# Reshaping a minibinder against horse HSP-1

The surface covered here is a patchwork of loops, strands and a short helix, bearing aromatic, aliphatic and charged side chains. It belongs to seminal plasma protein HSP-1 of the horse, Equus caballus. The binder is a helical miniprotein of 77 residues.

Target sequence: DLQTTGADHSATVNPDQQLIMTKHSATVTPENKCVFPFNYRGYRYYDCTRTDSFYRWCSLTGTYSGSWKYCAATDYAKCAFPFVYRGQTYDRCTTDGSLFRISWCSVTPNYDHHGAWKYC

Starting binder: NVYERFVAARKEVVERLQKKGRPDARRAAEQFLDKAEMVREENPDASDEEIDRMQMAIYRRFVRFLAERIGEKVPLQ

Predicted structure:
């Protein structure tokens, strides 16, 4: 099921999504799967981004080299539990440190190192 | 115009906070900027003037937060 997602749909319908056509050894690795983190134009991304795009997208390689896809709901980075924040371990979303009492989580095991987060 | 100020502030401030290793401050700054971006979506009946006032109010809180809690300065105008 992972092997059939992005290549057929993206390659045939939207030419500027040719990046999803990088699938060739689909039987061993997911071809249409976001890779996080990815580097693009000097920045590291831990989740889908709108940089240079109308819609959120992700790279299919750790360093962007032309392979990418638009993100579906299941492509966004997920909370990494447990995660470390201010030296404390969290196994759930938290409002700690949030000025607006917004629940959040880290998308890496060590928030203090990577600063990568998402809303819950 | 106020939105453009937020976009410029996002790039400049978030990058500085990242380089300084301040992930708490970076997350807070991103949350302020997200709040400002969502004002129009959250207030579909508001006039452009009302949106600008709401975004400026959030921007002023952002500038105050940067100065008081983070020690960074970003111009208001």
């Amino acid at each position: 099921d992972l092997q059939t997602t992005g290549a057929d749909h993206s390659a045939t319908v939207n030419p500027d999504q040719q990046l999803i056509m990088t699938k060739h050894s689909a039987t061993v690795t997911p071809e249409n799967k976001c890779v996080f983190p990815f580097n693009y134009r000097g920045y590291r991304y831990y989740d889908c981004t709108r940089t240079d795009s109308f819609y959120r997208w992700c790279s299919l390689t750790g360093t962007y080299s032309g392979s990418w896809k638009y993100c579906a709901a299941t492509d966004y980075a997920k909370c990494a539990f447990p995660f470390v924040y201010r030296g404390q371990t969290y196994d759930r979303c938290t409002t700690d440190g949030s000025l607006f009492r917004i629940s959040w989580c880290s998308v890496t095991p060590n928030y203090d190192h990577h600063g990568a987060w998402k809303y819950c | 115009n106020v939105y453009e100020r937020f976009v410029a502030a996002r790039k400049e401030v978030v990058e500085r906070l990242q380089k300084k290793g301040r992930p708490d401050a970076r997350r807070a700054a991103e949350q302020f900027l997200d709040k400002a971006e969502m004002v129009r979506e959250e207030n579909p009946d508001a006039s452009d003037e009302e949106i600008d006032r709401m975004q400026m109010a959030i921007y002023r809180r952002f500038v105050r937060f940067l100065a008081e809690r983070i020690g960074e300065k970003v111009p208001l105008q």

All structures and outcomes below are computed predictions that no measurement has verified. Each mutant adds one or more swaps to the parent, the best design so far, and is compared with it. Residues belong to the binder unless marked as the target's.

## Helix 2 and its neighbours

In the P23V/Q31V mutant, predicted recognition of the target is as poor as in the starting design. Two valines make helix 2 more hydrophobic, but neither design docks convincingly.

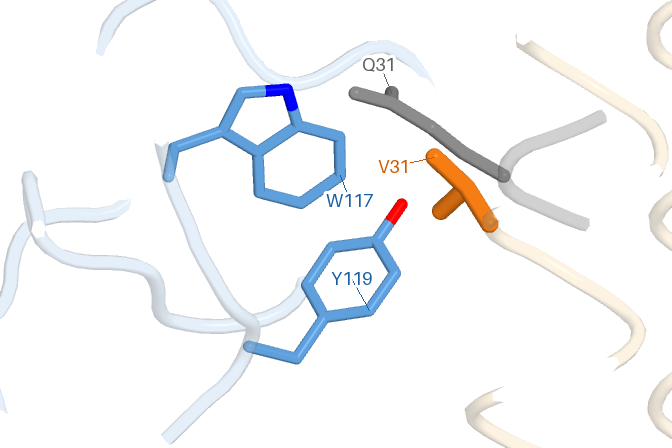
Q31V near target W117 and Y119, with the old binder overlaid on the new pose (old side chain gray, new orange, target residues blue). Only one of the repeated predictions is pictured each time, with dashes for its possible hydrogen bonds; some don't hold up in repeat predictions, and the text doesn't count them.

For E15V/A28I/R61V/F65V, the predicted affinity stays equally low. Branched hydrophobic residues now appear on all three helices, yet no reliable binding mode emerges.

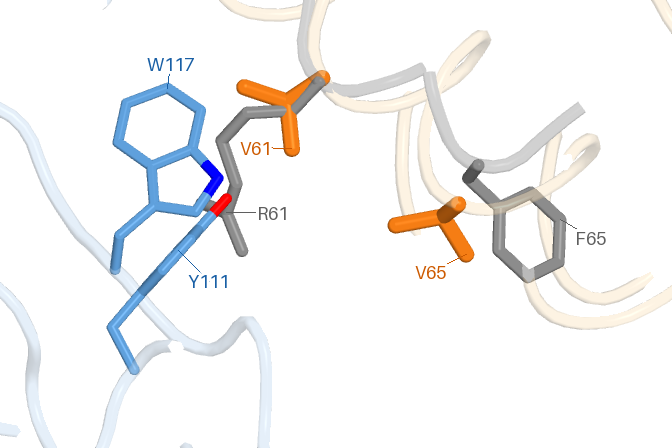
R61V and F65V overlaid in the new pose, with target Y111 and W117.

If P23F and Q31I are made, binding is likely to be just as poor. Larger hydrophobic side chains at these helix 2 positions settle the binder no better than valines do.

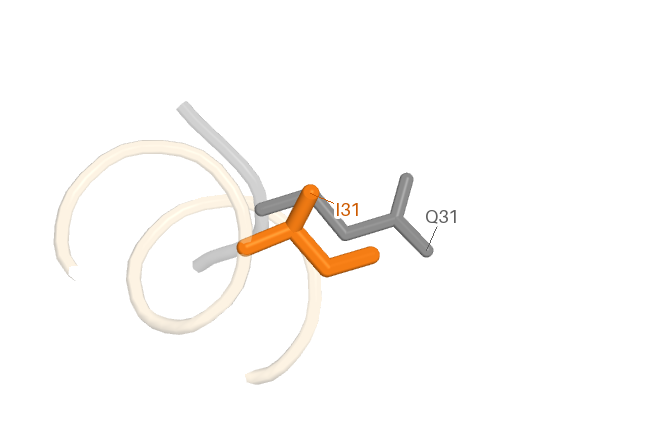
Q31I overlaid in the new pose, with no target residue close enough to draw.

A9R with E37Q is predicted to bind far better, and this mutant becomes the parent. The binder now has a well-defined placement, with helices 2 and 3 against the target. R9, on helix 1, makes no consistent contact, and Q37, on helix 2, only grazes target R50 and F54. These contacts do not explain the gain. Both swaps make the binder more positive, which may matter, but neither is tested alone.

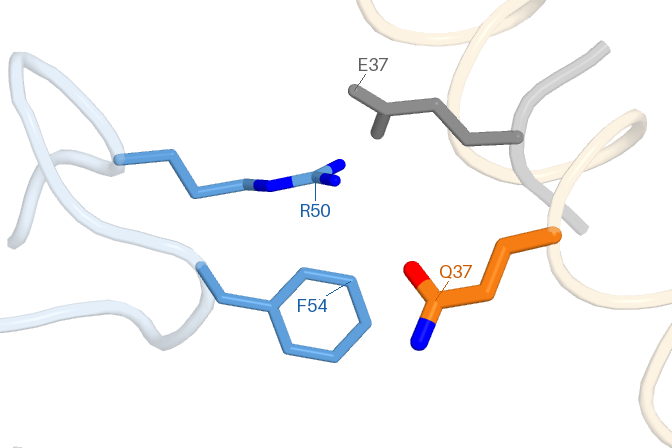
E37Q with target R50 and F54.

## The target's aromatic patch and adjoining loops

In the K19I/Q31V/K35L/F65W mutant, predicted recognition is far poorer, and the placement becomes uncertain. In the parent, Q31 hydrogen-bonds to target S98 and the backbone of target L99, which a valine side chain cannot do. K35 rests on target F100, F65 lies along target G97 to L99, and K19 brushes target Y43. Three of the swaps thus alter the hold on one loop, a plausible cause.

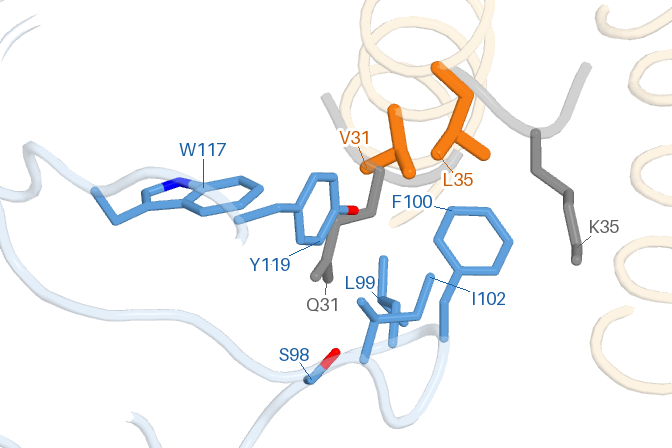
Q31V and K35L with target S98, L99, F100, I102, W117 and Y119.

For P23K/D24W/R26P/I70W, the computed affinity declines sharply, leaving no dependable docking. The parent's P23 sits against target Y111 and G115, while D24 hydrogen-bonds to target Y85 and forms a salt bridge with target R86. I70 is peripheral. Tryptophan at 24 removes the charge, and proline at 26 may distort helix 2.

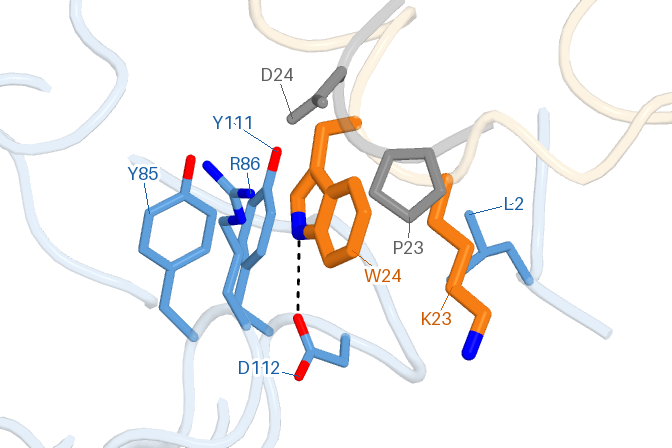
D24W and P23K overlaid in the new pose, with target L2, Y85, R86, Y111 and D112.

If R26T alone is made, binding is likely to be far poorer. R26 donates a hydrogen bond to the backbone of target H114, and with threonine the binder has no clear placement. Threonine is probably too short to reach, and its branched side chain is also less suited to a helix.

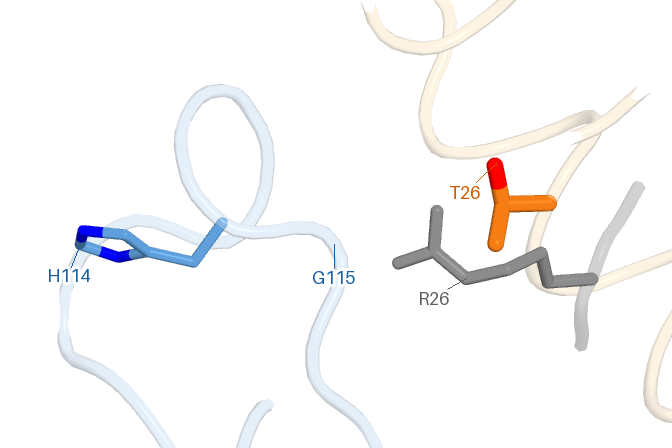
R26T with target H114 and G115.

D24L with A28L is predicted to weaken binding greatly, and the docking is again uncertain. Leucine cannot reproduce the polar bonds from D24 to target Y85 and R86. A28 already touches target L99, so a larger residue may crowd that loop.

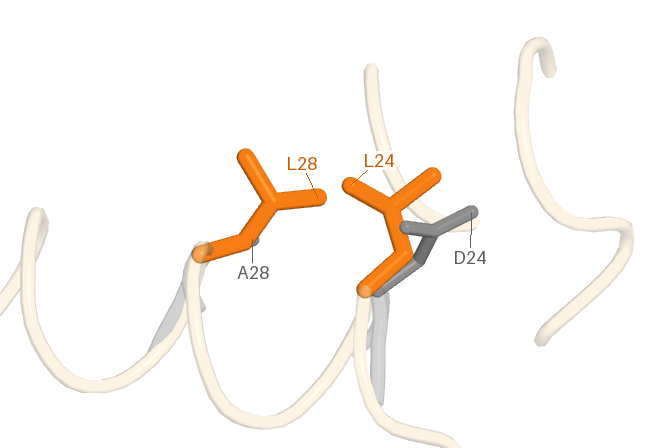
D24L and A28L overlaid in the new pose, with no target residue within drawing range.

In the R9A/Q37E/Q55R/A57V mutant, modelled recognition is far poorer. Positions 55 and 57, on helix 3, have no lasting target contact in the parent. The other two swaps restore the starting residues, and the start's uncertain placement returns. This fits a role for R9 or Q37, although the helix 3 swaps could contribute.

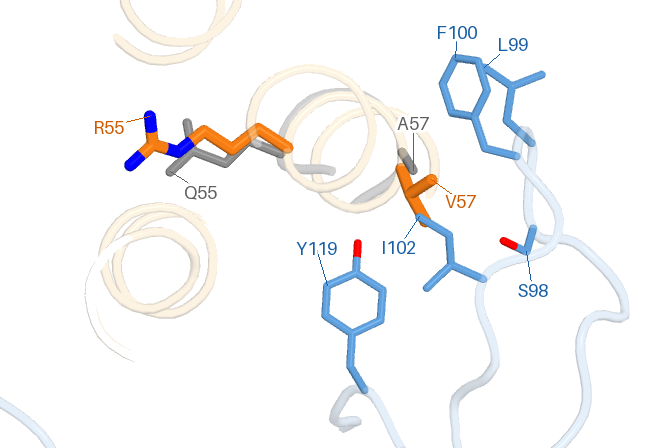
A57V and Q55R overlaid in the new pose, with target S98, L99, F100, I102 and Y119.

For D24I/R27Y/E30Y/K35I, the expected affinity drops steeply, with no convincing complex. The parent's R27 lies against target W104, Y111 and W117, and hydrogen-bonds to target Y85, Y111 and the G97 backbone. Arginine suits such a site because its flat, charged tip can both stack on rings and donate hydrogen bonds. E30 bonds to target W117. Replacing these along with D24 and K35 probably disrupts too much of the helix 2 face.

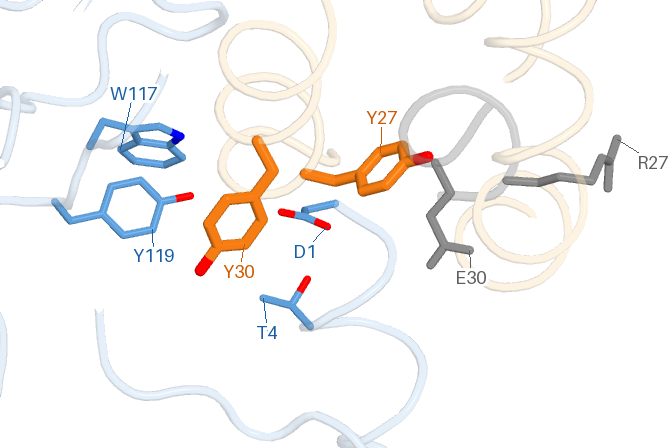
R27Y and E30Y overlaid in the new pose, with target D1, T4, W117 and Y119.

If P23L and R27I are made, binding is likely to be comparable, so the parent stays. The binder shifts, with I27 nestling against the same three target rings and L23 meeting target R86. D24 loses its contacts with target Y85 and R86, while R26 gains hydrogen bonds to the backbone of target Y111 and D112. The gains and losses seem to cancel, suggesting that position 27 can do without a positive charge.

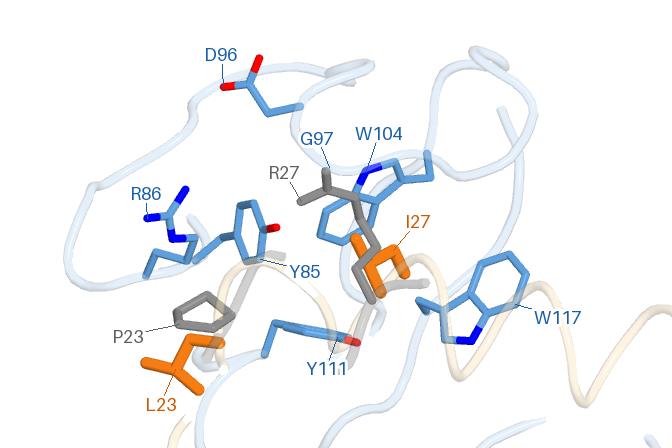
R27I and P23L overlaid in the new pose, with target Y85, R86, G97, W104, Y111 and W117.

R27G with R61V is predicted to bind much more weakly and has no settled orientation. Glycine leaves no side chain to cover the target's rings and tends to destabilize helices. Valine may also fall short of target F100, which R61 reaches from helix 3.

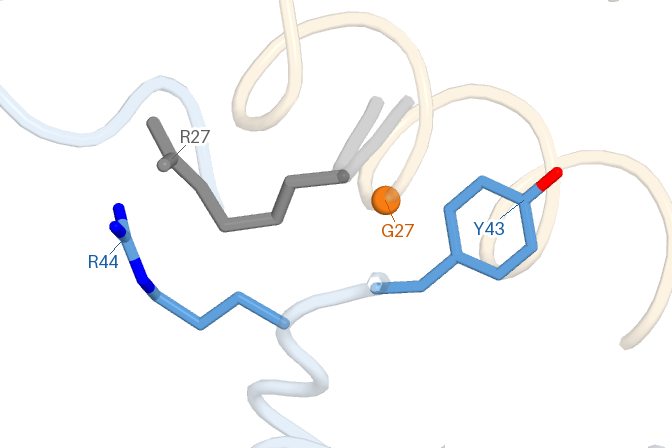
R27G overlaid in the new pose, with target Y43 and R44.

## Helices 2 and 3 around target L99

In the R26N/F65W mutant, predicted recognition is poorer, although the binder still docks. N26 loses the bond to the backbone of target H114, and W65 keeps target L99 but gives up target G97 and S98. Elsewhere, the links from D24 to target R86, E30 to target W117 and Q31 to target S98 lose their polar bonds. New contacts, including a bond from Q18 to the target H114 backbone, apparently do not compensate.

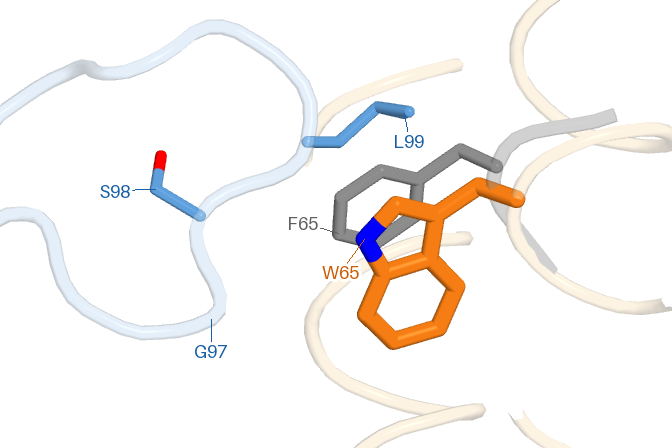
F65W with target G97, S98 and L99.

For R26H/R27V/F32Y/D34W, the modelled affinity falls a long way, and no reliable placement remains. Both arginines are replaced, as is D34, which in the parent forms salt bridges with target R50 and R56 and a hydrogen bond with target Y119. F32 only skims target L99. The lost polar contacts are a likely cause, but their effects cannot be separated.

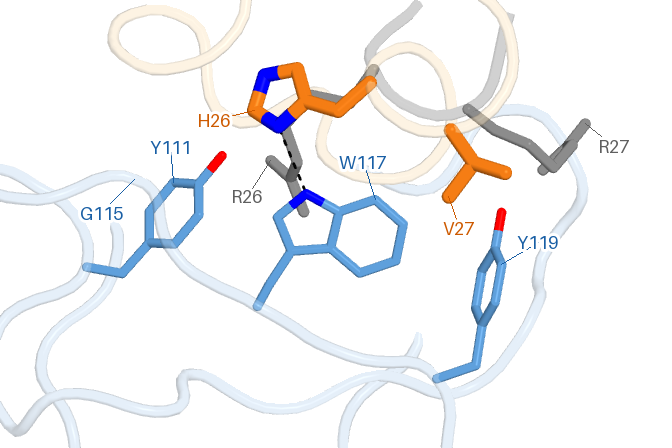
R27V and R26H overlaid in the new pose, with target Y111, G115, W117 and Y119.

If K19L, A28W, Q31L and Q37H are made, binding is likely to be far poorer, with the docking unresolved. K19 and Q37 lie at the fringe of the interface, so suspicion falls on the central pair. Tryptophan may not fit where A28 meets target L99, and leucine cannot supply the hydrogen bonds from Q31 to that loop.

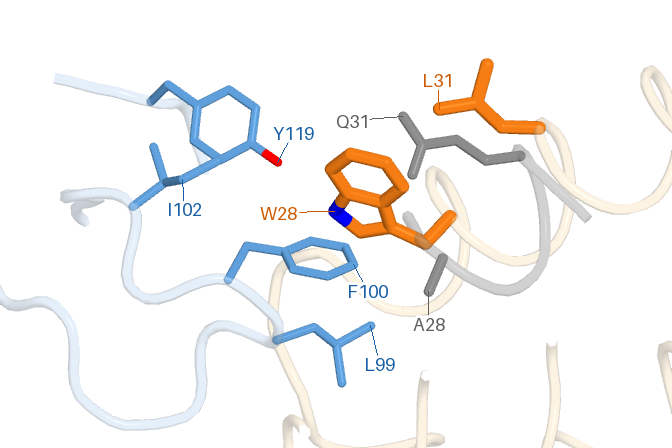
Q31L and A28W overlaid in the new pose, with target L99, F100, I102 and Y119.

D24F/Q37L/F62L/F65T is predicted to weaken binding severely, leaving no clear binding mode. In the parent, F62 and F65 both press on target L99, and smaller side chains probably cover it less well. The mutant also loses the polar groups of D24 and Q37.

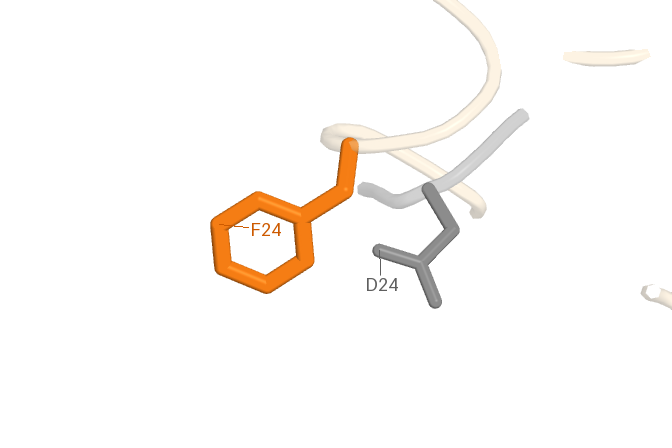
D24F overlaid in the new pose, with no target residue near enough to show.

In the F65Y mutant, predicted recognition is slightly improved, and it becomes the parent. Tyrosine keeps a ring against target L99 and adds a hydrogen bond to the backbone of target G97. D24 gains a bond to target Y111, while R27 loses its packing against that residue and Q31 its packing against target L99. This trade may explain why the benefit is small.

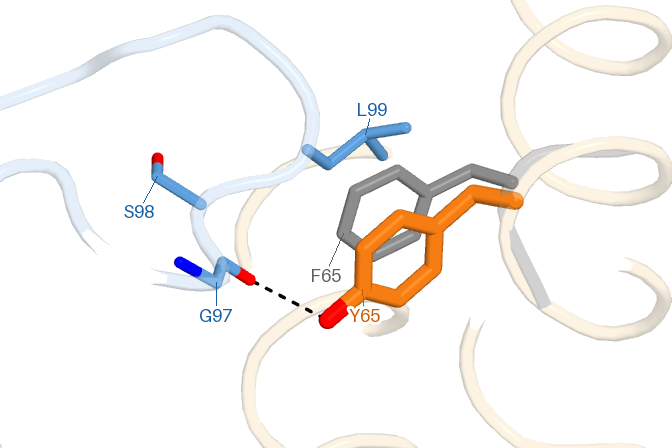
F65Y with target G97, S98 and L99.

For L17Y/R27Q/Q31E/R69N, the predicted affinity improves, and all four swaps are kept. In the Y65 parent, Q31 rests against target F100, W117 and Y119. After a shift of the binder, E31 keeps these contacts and also packs against and hydrogen-bonds to target S98 and L99. A carboxylate is a good acceptor for a serine hydroxyl or a backbone NH, which may be why it suits this loop.

Q27 retains the packing against target W104 and W117 and the bond to target Y111, but not the bond to target G97. Y17 makes no steady contact, and N69 only grazes target R86. R61 gains a bond to the target L99 backbone, though it approaches the like charge of target R101. Bonds from D24 to target Y111 and from Q37 to target R50 are lost. No single swap can be credited with the net gain.

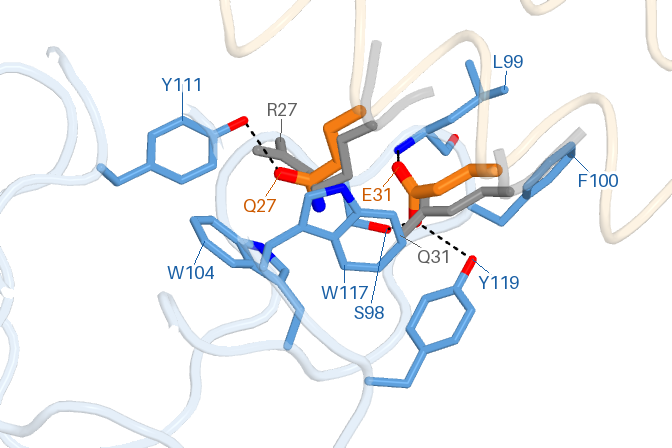
Q31E and R27Q with target S98, L99, F100, W104, Y111, W117 and Y119.

## The whole interface

The best design carries A9R, L17Y, R27Q, Q31E, E37Q, F65Y and R69N. It is predicted to bind far better than the start, with a confidently modelled interface.

Final binder: NVYERFVARRKEVVERYQKKGRPDARQAAEEFLDKAQMVREENPDASDEEIDRMQMAIYRRFVRYLAENIGEKVPLQ

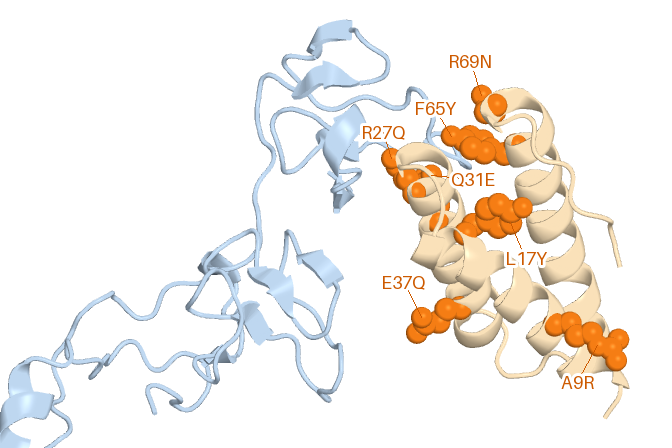
The final complex, with the target pale blue, the binder pale orange and side chains that differ from the start as orange spheres.

The predictions favor a helix 2 whose side chains both pack and hydrogen-bond. Arginine at 26 reaches the target H114 backbone, glutamate at 30 meets target W117, and glutamate or glutamine at 31 engages the target loop from S98 to F100. Position 27 should cover target W104 and W117, as glutamine, arginine and isoleucine each do in a suitable context, while P23 sits against target Y111.

Around target L99, the predictions favor a small A28 and aromatic F62 and Y65, with the tyrosine hydroxyl reaching the target G97 backbone. K35, I58 and R61 cover target F100. R9 and Q37 are worth keeping together, though their role is unexplained.

The clearest thing to avoid is shortening R26. Hydrophobic residues at 24 or 31, bulk at 28 and tryptophan at 65 also look unfavorable, though that evidence comes only from mutants with several swaps.